Biochemist: The target is a transcriptional regulator from Solirubrobacterales with an XRE-family helix-turn-helix domain, and the binder is a nanobody.

The target sequence, possibly just one domain of the protein: MPGRSRHHLDLGEAIRARRRDLGISQEALADRIGIDRTYLSGIERGERNPSYTNLLRIASALRVPFSELQAAAEARSAQKRA

The starting nanobody: QVQLVESGGGLVQAGGSLRLSCAASRSVISGLVVGWYRQAPGKQRELVADIDTKGRTIYADSVKGRFTIARDNAKNTAYLQMNSLKPEDTAVYYCNAYRELYPGDSLWGQGTQVTVSS

Predicted starting complex, target first:
Amino acid sequence: MPGRSRHHLDLGEAIRARRRDLGISQEALADRIGIDRTYLSGIERGERNPSYTNLLRIASALRVPFSELQAAAEARSAQKRA
Amino acid sequence: QVQLVESGGGLVQAGGSLRLSCAASRSVISGLVVGWYRQAPGKQRELVADIDTKGRTIYADSVKGRFTIARDNAKNTAYLQMNSLKPEDTAVYYCNAYRELYPGDSLWGQGTQVTVSS
């Protein structure tokens, strides 16, 4: 299993935070985009390197453009460096 | 210029049912993700349910098992069947639609009031 990188961790946290803000489960989100729940869980923990297509589908299901998720991830990274 | 028009709201006793409709002003609903949000006084607008172009659905945990979203592309309309209504379901319900992969370009209806009395 590859080690987790900072950008995978920060993006996964941004995805999880947005999903929780919407009040939907990992299972519901995974079913919507057509992936396994355990794979989505791994994405949220920064343990997977999802395809760009899957990131677009995740963002769409979370009702935001992917750029918004990436900006949130970058903001989390900036907070950690400060 | 697509407009969304909600209907079917009203006053209902707890335990009752209502069916909300969301009709688009043009025959375009087949290409849209359509959903319902609600906003109670003093609270933020929250997702209730949506249905994508392939019929796949998402429900908020608070309504799962009680509400059913459906689409009828031939009638250019989406429906929210609300069963086992509770006072905490009282809110203005808004229809929302967007093209898949472009959620920033969403359309909103004006809202319909749902009031559930105890």

What is the site like?

Structural biologist: All structures and outcomes here are computed predictions, not measurements. Numbering runs sequentially along each chain, without an antibody scheme. The site spans two target stretches of helix and loop, L22 to G34 and L56 to P65.

In the binder's CDR2, D50 forms salt bridges with target R32 and R63. Binder D52 also pairs with target R32, binder R56 hydrogen-bonds to that arginine's backbone, and binder I58 lies against target I24 and R32. In CDR3, Y98 and L101 hydrogen-bond to target S60, while P103 rests on target R63, V64 and P65.

Biochemist: What does the binder substitution E100A in CDR3 do?

Structural biologist: Predicted binding is weaker. The glutamate only grazes target S60, yet with alanine the nanobody cannot be placed reliably. So faint a contact doesn't explain the loss.

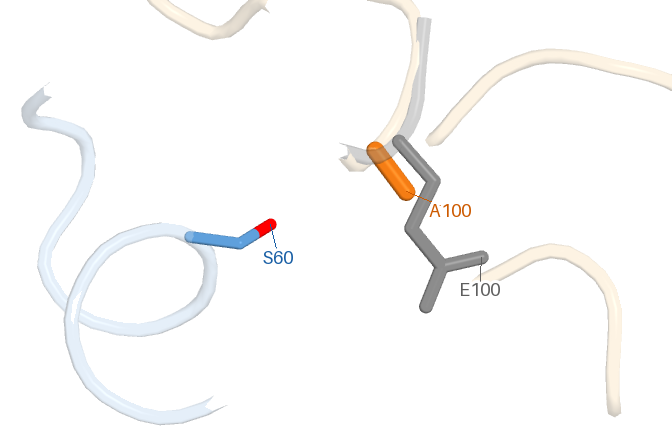
E100A beside target S60, with the old side chain gray, the new one orange and target residues blue. Dashes in these pictures mark polar contacts in a single prediction; the text counts only contacts that most of the models share.

Biochemist: What about I58E in CDR2?

Structural biologist: It is computed to be unfavorable. Isoleucine sits against target I24 and R32, and the mutant has no dependable pose. A carboxylate probably suits that partly nonpolar surface poorly, despite the nearby arginine.

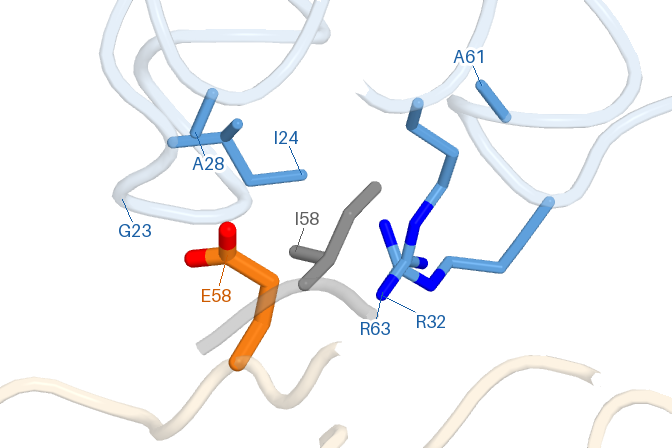
I58E among target residues including I24, A28 and R32.

Biochemist: And V33P/T57I, in CDR1 and CDR2?

Structural biologist: That is a poorer predicted binder. Both original residues merely brush target R32, and the mutant's placement is uncertain. Proline might distort the binder's backbone, but neither substitution is isolated.

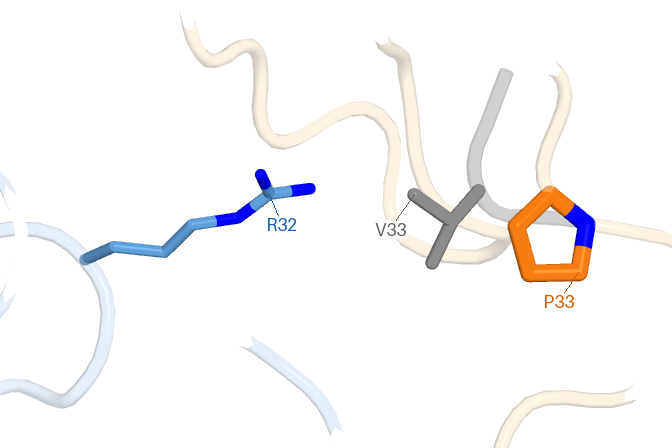
V33P with target R32.

Biochemist: How does I58Y/Y98N fare?

Structural biologist: It gives a predicted loss, with no convincing arrangement of the complex. Binder Y98 normally hydrogen-bonds to the backbone of target S60 and leans on target R63. Asparagine may be too short for that, or the new tyrosine may crowd target I24 and R32.

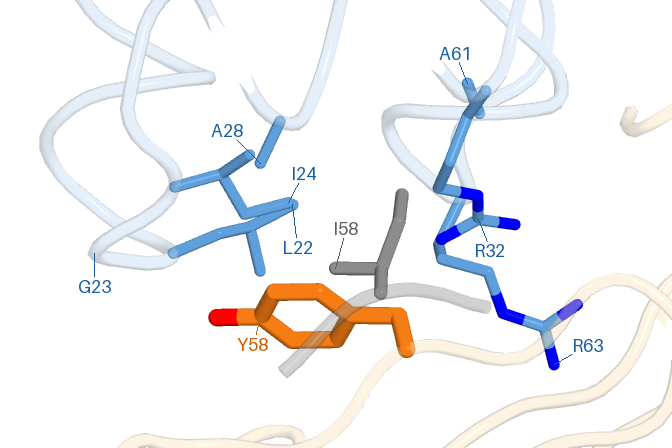
I58Y with target residues including I24, R32 and R63.

Biochemist: What happens with D50N/D52H/Y59F, all in CDR2?

Structural biologist: The mutant is expected to be a weaker binder, and its pose is unresolved. It gives up both carboxylates that pair with the target arginines, whereas binder Y59 hardly meets target I24. Lost charge pairing is plausible, though the individual effects can't be separated.

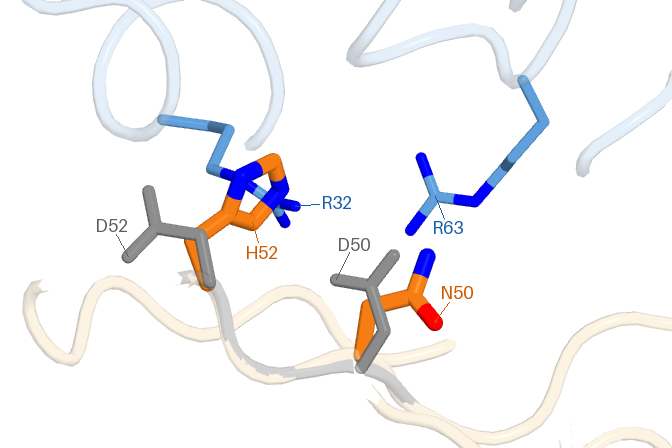
D50N/D52H laid onto the earlier design's pose, with target R32 and R63.

Biochemist: And D50Y/E100M?

Structural biologist: Predicted binding is weaker, with no reliable pose. A bulky neutral ring replaces the aspartate between target R32 and R63, and cannot form its salt bridges. Methionine replaces a glutamate that only skims target S60, but it could contribute too.

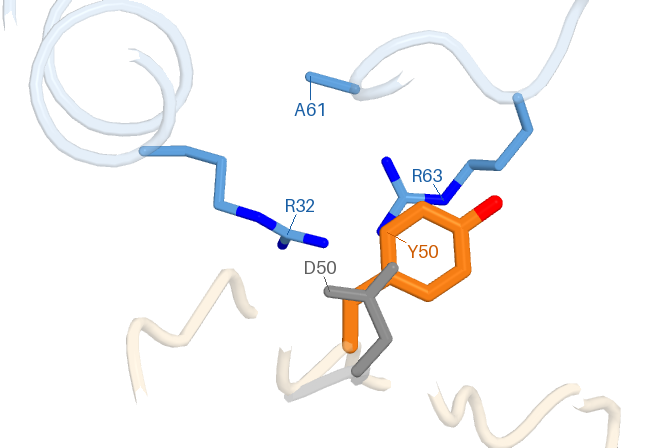
D50Y laid onto the earlier design's pose, with target R32, A61 and R63.

Biochemist: What of D50V/Y59K?

Structural biologist: It is computed to be unfavorable, so the starting nanobody remains the best design so far. The mutant has no clear placement. Valine cannot pair with target R32 and R63, and lysine, replacing a tyrosine at the edge of target I24, adds positive charge that this site may disfavor.

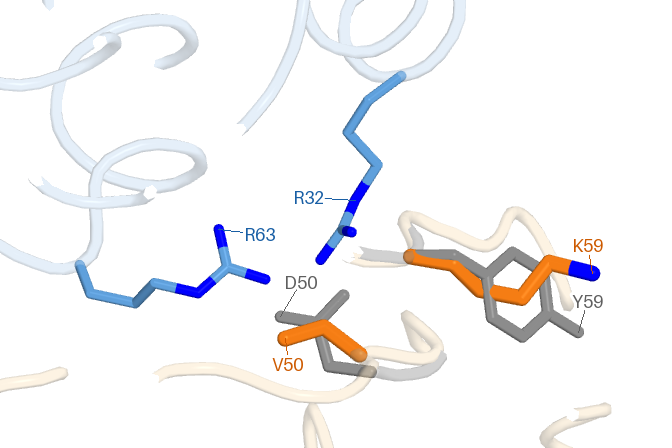
D50V/Y59K laid onto the earlier design's pose, with target R32 and R63.

Biochemist: How about I58L/L101F/G104E, across CDR2 and CDR3?

Structural biologist: Predicted binding is stronger, and this becomes the best design so far. Leucine keeps the contacts with target I24 and R32 and adds target A28. Phenylalanine retains the backbone hydrogen bond to target S60 and spreads from target L56 onto R57 and S60. Glutamate rests on target P65, which glycine scarcely reaches.

Elsewhere, binder framework residue D61 gains a hydrogen bond to the backbone of target S25, while binder D52 loses its packing against target R32. Fuller surface coverage may explain the gain, but no single substitution can take the credit.

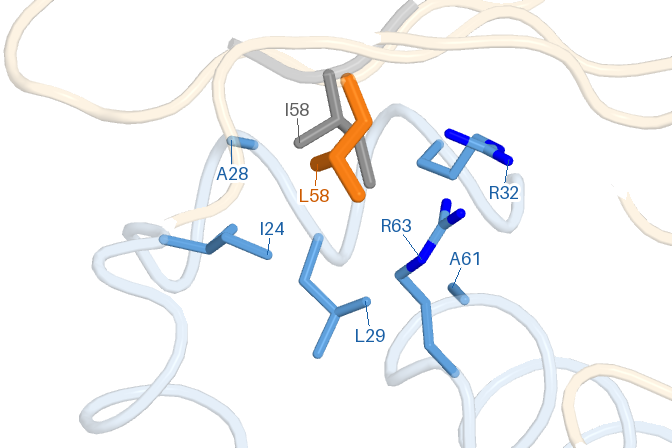
I58L with target residues including I24, A28 and R32.

Biochemist: On that background, what does Y59L/E100D do?

Structural biologist: It is a better predicted binder, and both substitutions carry forward. The shorter aspartate hydrogen-bonds to target S60, which glutamate only grazes. Binder position 59 stays peripheral, trading a faint contact with target A28 for one with target I24. The new bond is a plausible cause, though leucine may contribute.

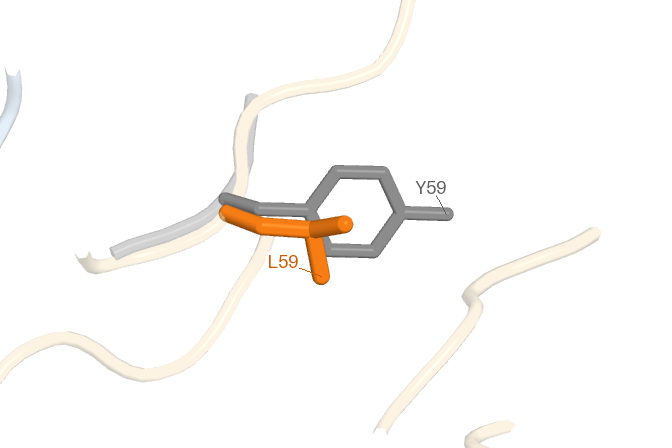
Y59L, with no target residue close enough to be drawn.

Biochemist: And D52N alone, in CDR2?

Structural biologist: That brings a large predicted gain and becomes the best design so far. Aspartate makes a salt bridge with target R32; asparagine still lies against that arginine but hydrogen-bonds to its backbone. Binder R56 also gains a hydrogen bond to the backbone of target D31 and contact with target G34. An amide can donate a hydrogen bond where a carboxylate cannot, so it may better suit the backbone carbonyls near this helix's end.

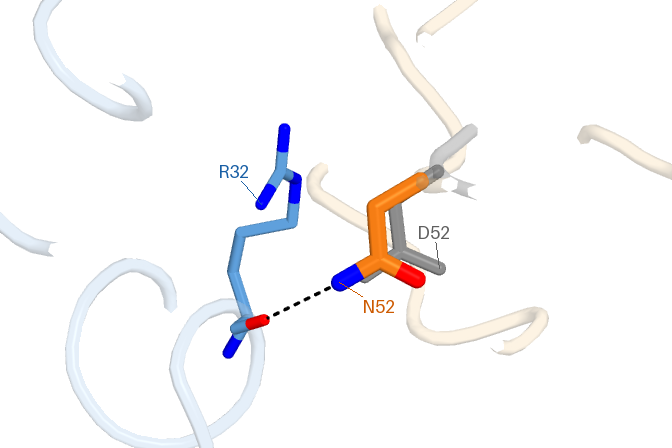
D52N beside target R32.

Biochemist: What does G31E/N52S do?

Structural biologist: Predicted binding is about the same, so neither substitution is kept. Binder position 31, in CDR1, has no consistent target contact either way. Serine only brushes target R32, without asparagine's backbone bond. That suggests the bond is dispensable, and that being small, polar and uncharged may matter more here.

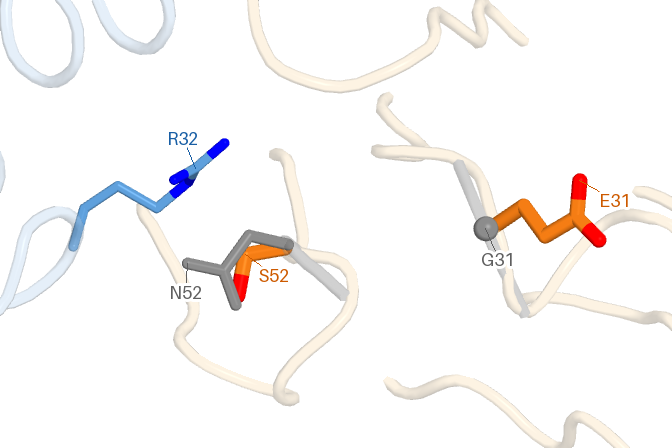
G31E/N52S with target R32.

Biochemist: How does L58G/Y98V/P103E compare?

Structural biologist: It is a far poorer predicted binder, with no trustworthy pose. The leucine normally covers target I24 and R32, the tyrosine engages target S60 and R63, and the proline lies on target S60, R63 and V64. Changing them together probably strips packing from both halves of the site.

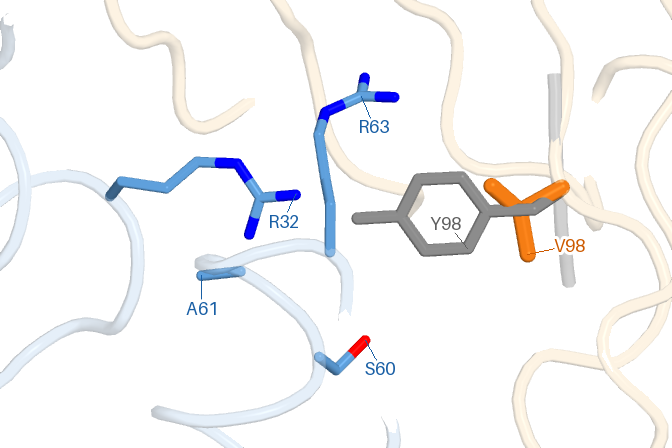
Y98V laid onto the earlier design's pose, with target R32, S60, A61 and R63.

Biochemist: And G35Q/F101L, in CDR1 and CDR3?

Structural biologist: Predicted binding is much weaker. Glutamine presses against and hydrogen-bonds to target R63, which glycine hardly meets. But binder D50 loses its salbridge partner in that arginine while gaining packing against target R32, and binder R56 leaves target G34. Leucine keeps target L56 and the bond to target S60 but gives up target R57. The glutamine may displace a more valuable interaction, with the smaller CDR3 side chain possibly adding to the cost.

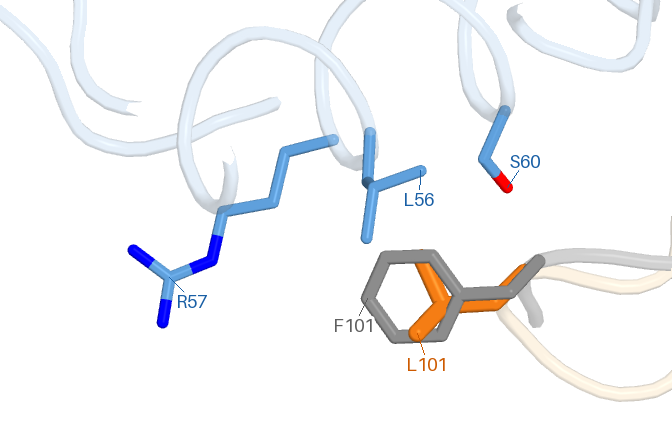
F101L with target L56, R57 and S60.

Biochemist: What about Y98H/D100Q in CDR3?

Structural biologist: It is computed to be strongly unfavorable. Histidine hydrogen-bonds to target R63 but lacks tyrosine's packing there and its bond to the backbone of target S60. Glutamine loses aspartate's bond to that serine, and binder framework residue L47 comes away from target R63. The new bond apparently cannot make up for these losses.

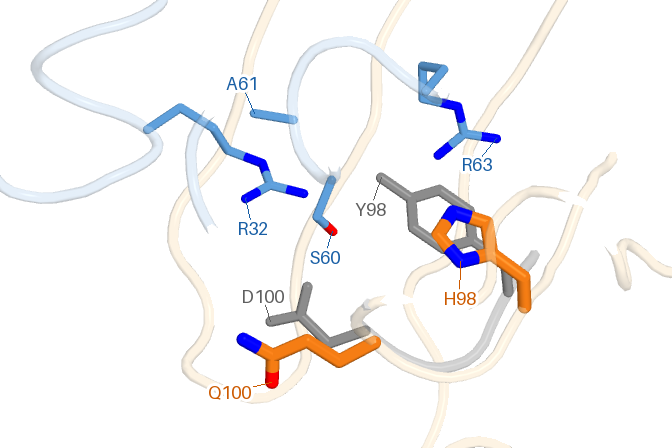
Y98H/D100Q with target R32, S60, A61 and R63.

Biochemist: And N52V/T57L in CDR2?

Structural biologist: The result is a large predicted loss. Valine stays against target R32 without the backbone bond, binder position 57 remains marginal, and binder Y98 gains a hydrogen bond to target R32. Since serine also lacks the backbone bond, its absence is an incomplete explanation. Valine's branched, nonpolar shape or the accompanying leucine could be responsible.

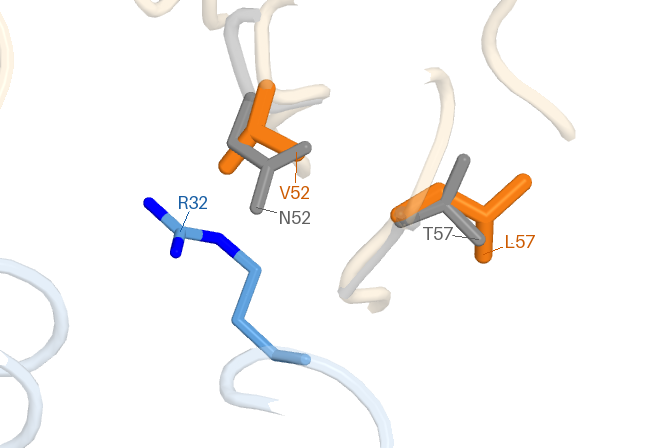
N52V/T57L beside target R32.

Biochemist: What happens with D100N/P103T?

Structural biologist: The mutant is expected to be a much weaker binder. Asparagine only skims target S60, where aspartate makes a hydrogen bond, and threonine keeps none of proline's contacts with target S60, R63 and V64. Binder L47 also loses target R63, and binder N52 its bond to the backbone of target R32. Proline's rigidity may help seat CDR3, though its effect isn't isolated.

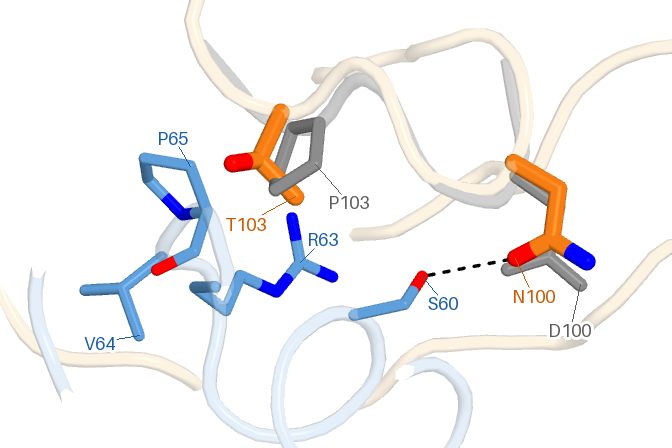
D100N/P103T with target S60, R63, V64 and P65.

Biochemist: How does F101D fare by itself?

Structural biologist: Predicted binding is weaker. Phenylalanine covers target L56 and R57 and bonds through its backbone to target S60. Aspartate makes no lasting contact, although binder D100 picks up a backbone hydrogen bond to that serine. This patch seems to favor nonpolar coverage over a possible charge partner for target R57.

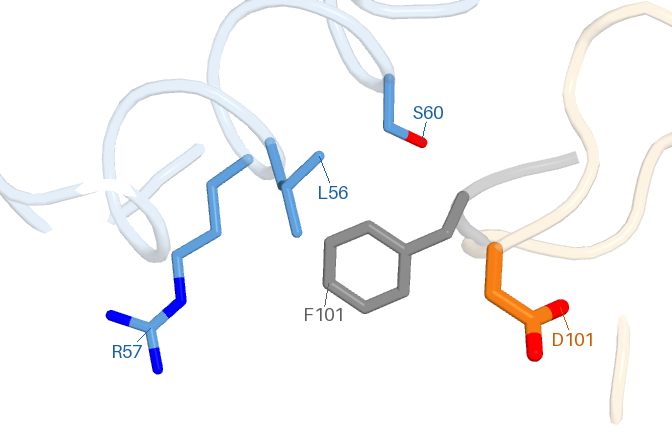
F101D with target L56, R57 and S60.

Biochemist: What about D50R/R56H/Y98Q?

Structural biologist: That is a much poorer predicted binder, which cannot be positioned with confidence. Arginine puts positive charge where aspartate bridges target R32 and R63, so repulsion is likely. The mutant also replaces binder R56, which engages target D31, R32 and G34, and the tyrosine against target S60 and R63, so the cost may be shared.

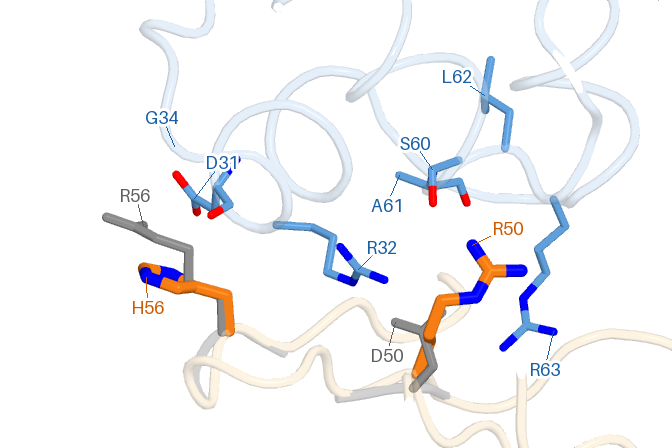
D50R/R56H laid onto the earlier design's pose, with target residues including D31, R32, G34 and R63.

Biochemist: And N52P/L58G/Y98E?

Structural biologist: Predicted binding is far weaker, and no settled pose emerges. Proline cannot donate asparagine's hydrogen bond to target R32, glycine has no side chain to cover target I24 and R32, and glutamate lacks the tyrosine ring that lies on target R63. Any of these could contribute.

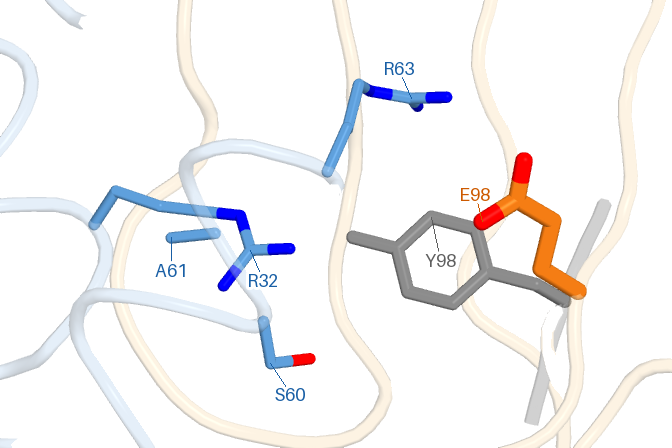
Y98E laid onto the earlier design's pose, with target R32, S60, A61 and R63.

Biochemist: Which design is best overall?

Structural biologist: The one carrying D52N/I58L/Y59L/E100D/L101F/G104E. Its predicted binding is far stronger than the starting nanobody's, and its interface is modelled with confidence.

Its sequence: QVQLVESGGGLVQAGGSLRLSCAASRSVISGLVVGWYRQAPGKQRELVADINTKGRTLLADSVKGRFTIARDNAKNTAYLQMNSLKPEDTAVYYCNAYRDFYPEDSLWGQGTQVTVSS

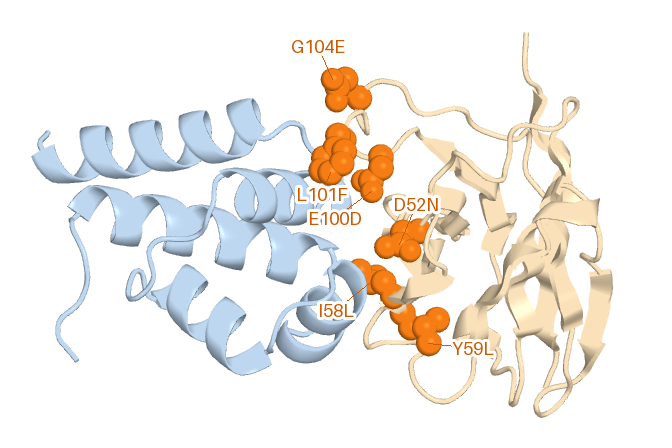
The whole final complex, with the target pale blue, the binder pale orange and side chains that differ from the start as orange spheres.

Biochemist: So what does this target want from a binder?

Structural biologist: The predictions favor an interface built around target R32 and R63, with an aspartate at binder position 50 pairing with both. Binder Y37, L47, N96 and Y98 also surround target R63. At binder position 52, they prefer a small, neutral, polar side chain to another acid, with binder R56 reaching the target backbone nearby. Binder position 58 suits an aliphatic residue such as leucine against target I24. In the framework, D61 bonds to the backbone of target G23 and S25, and K64 pairs with target E27, though neither is varied.

In CDR3, the favored combination is tyrosine at 98 and aspartate at 100 for hydrogen bonds to target S60, phenylalanine at 101 over target L56 and R57, and proline at 103 against target S60, R63 and V64.

Single substitutions argue against acids at binder positions 58 and 101, and against alanine at 100. With less certainty, because the evidence comes from combined substitutions, the predictions also favor keeping binder D50, Y98 and P103, and leaving binder position 35 small so that the salt bridge to target R63 has room to form.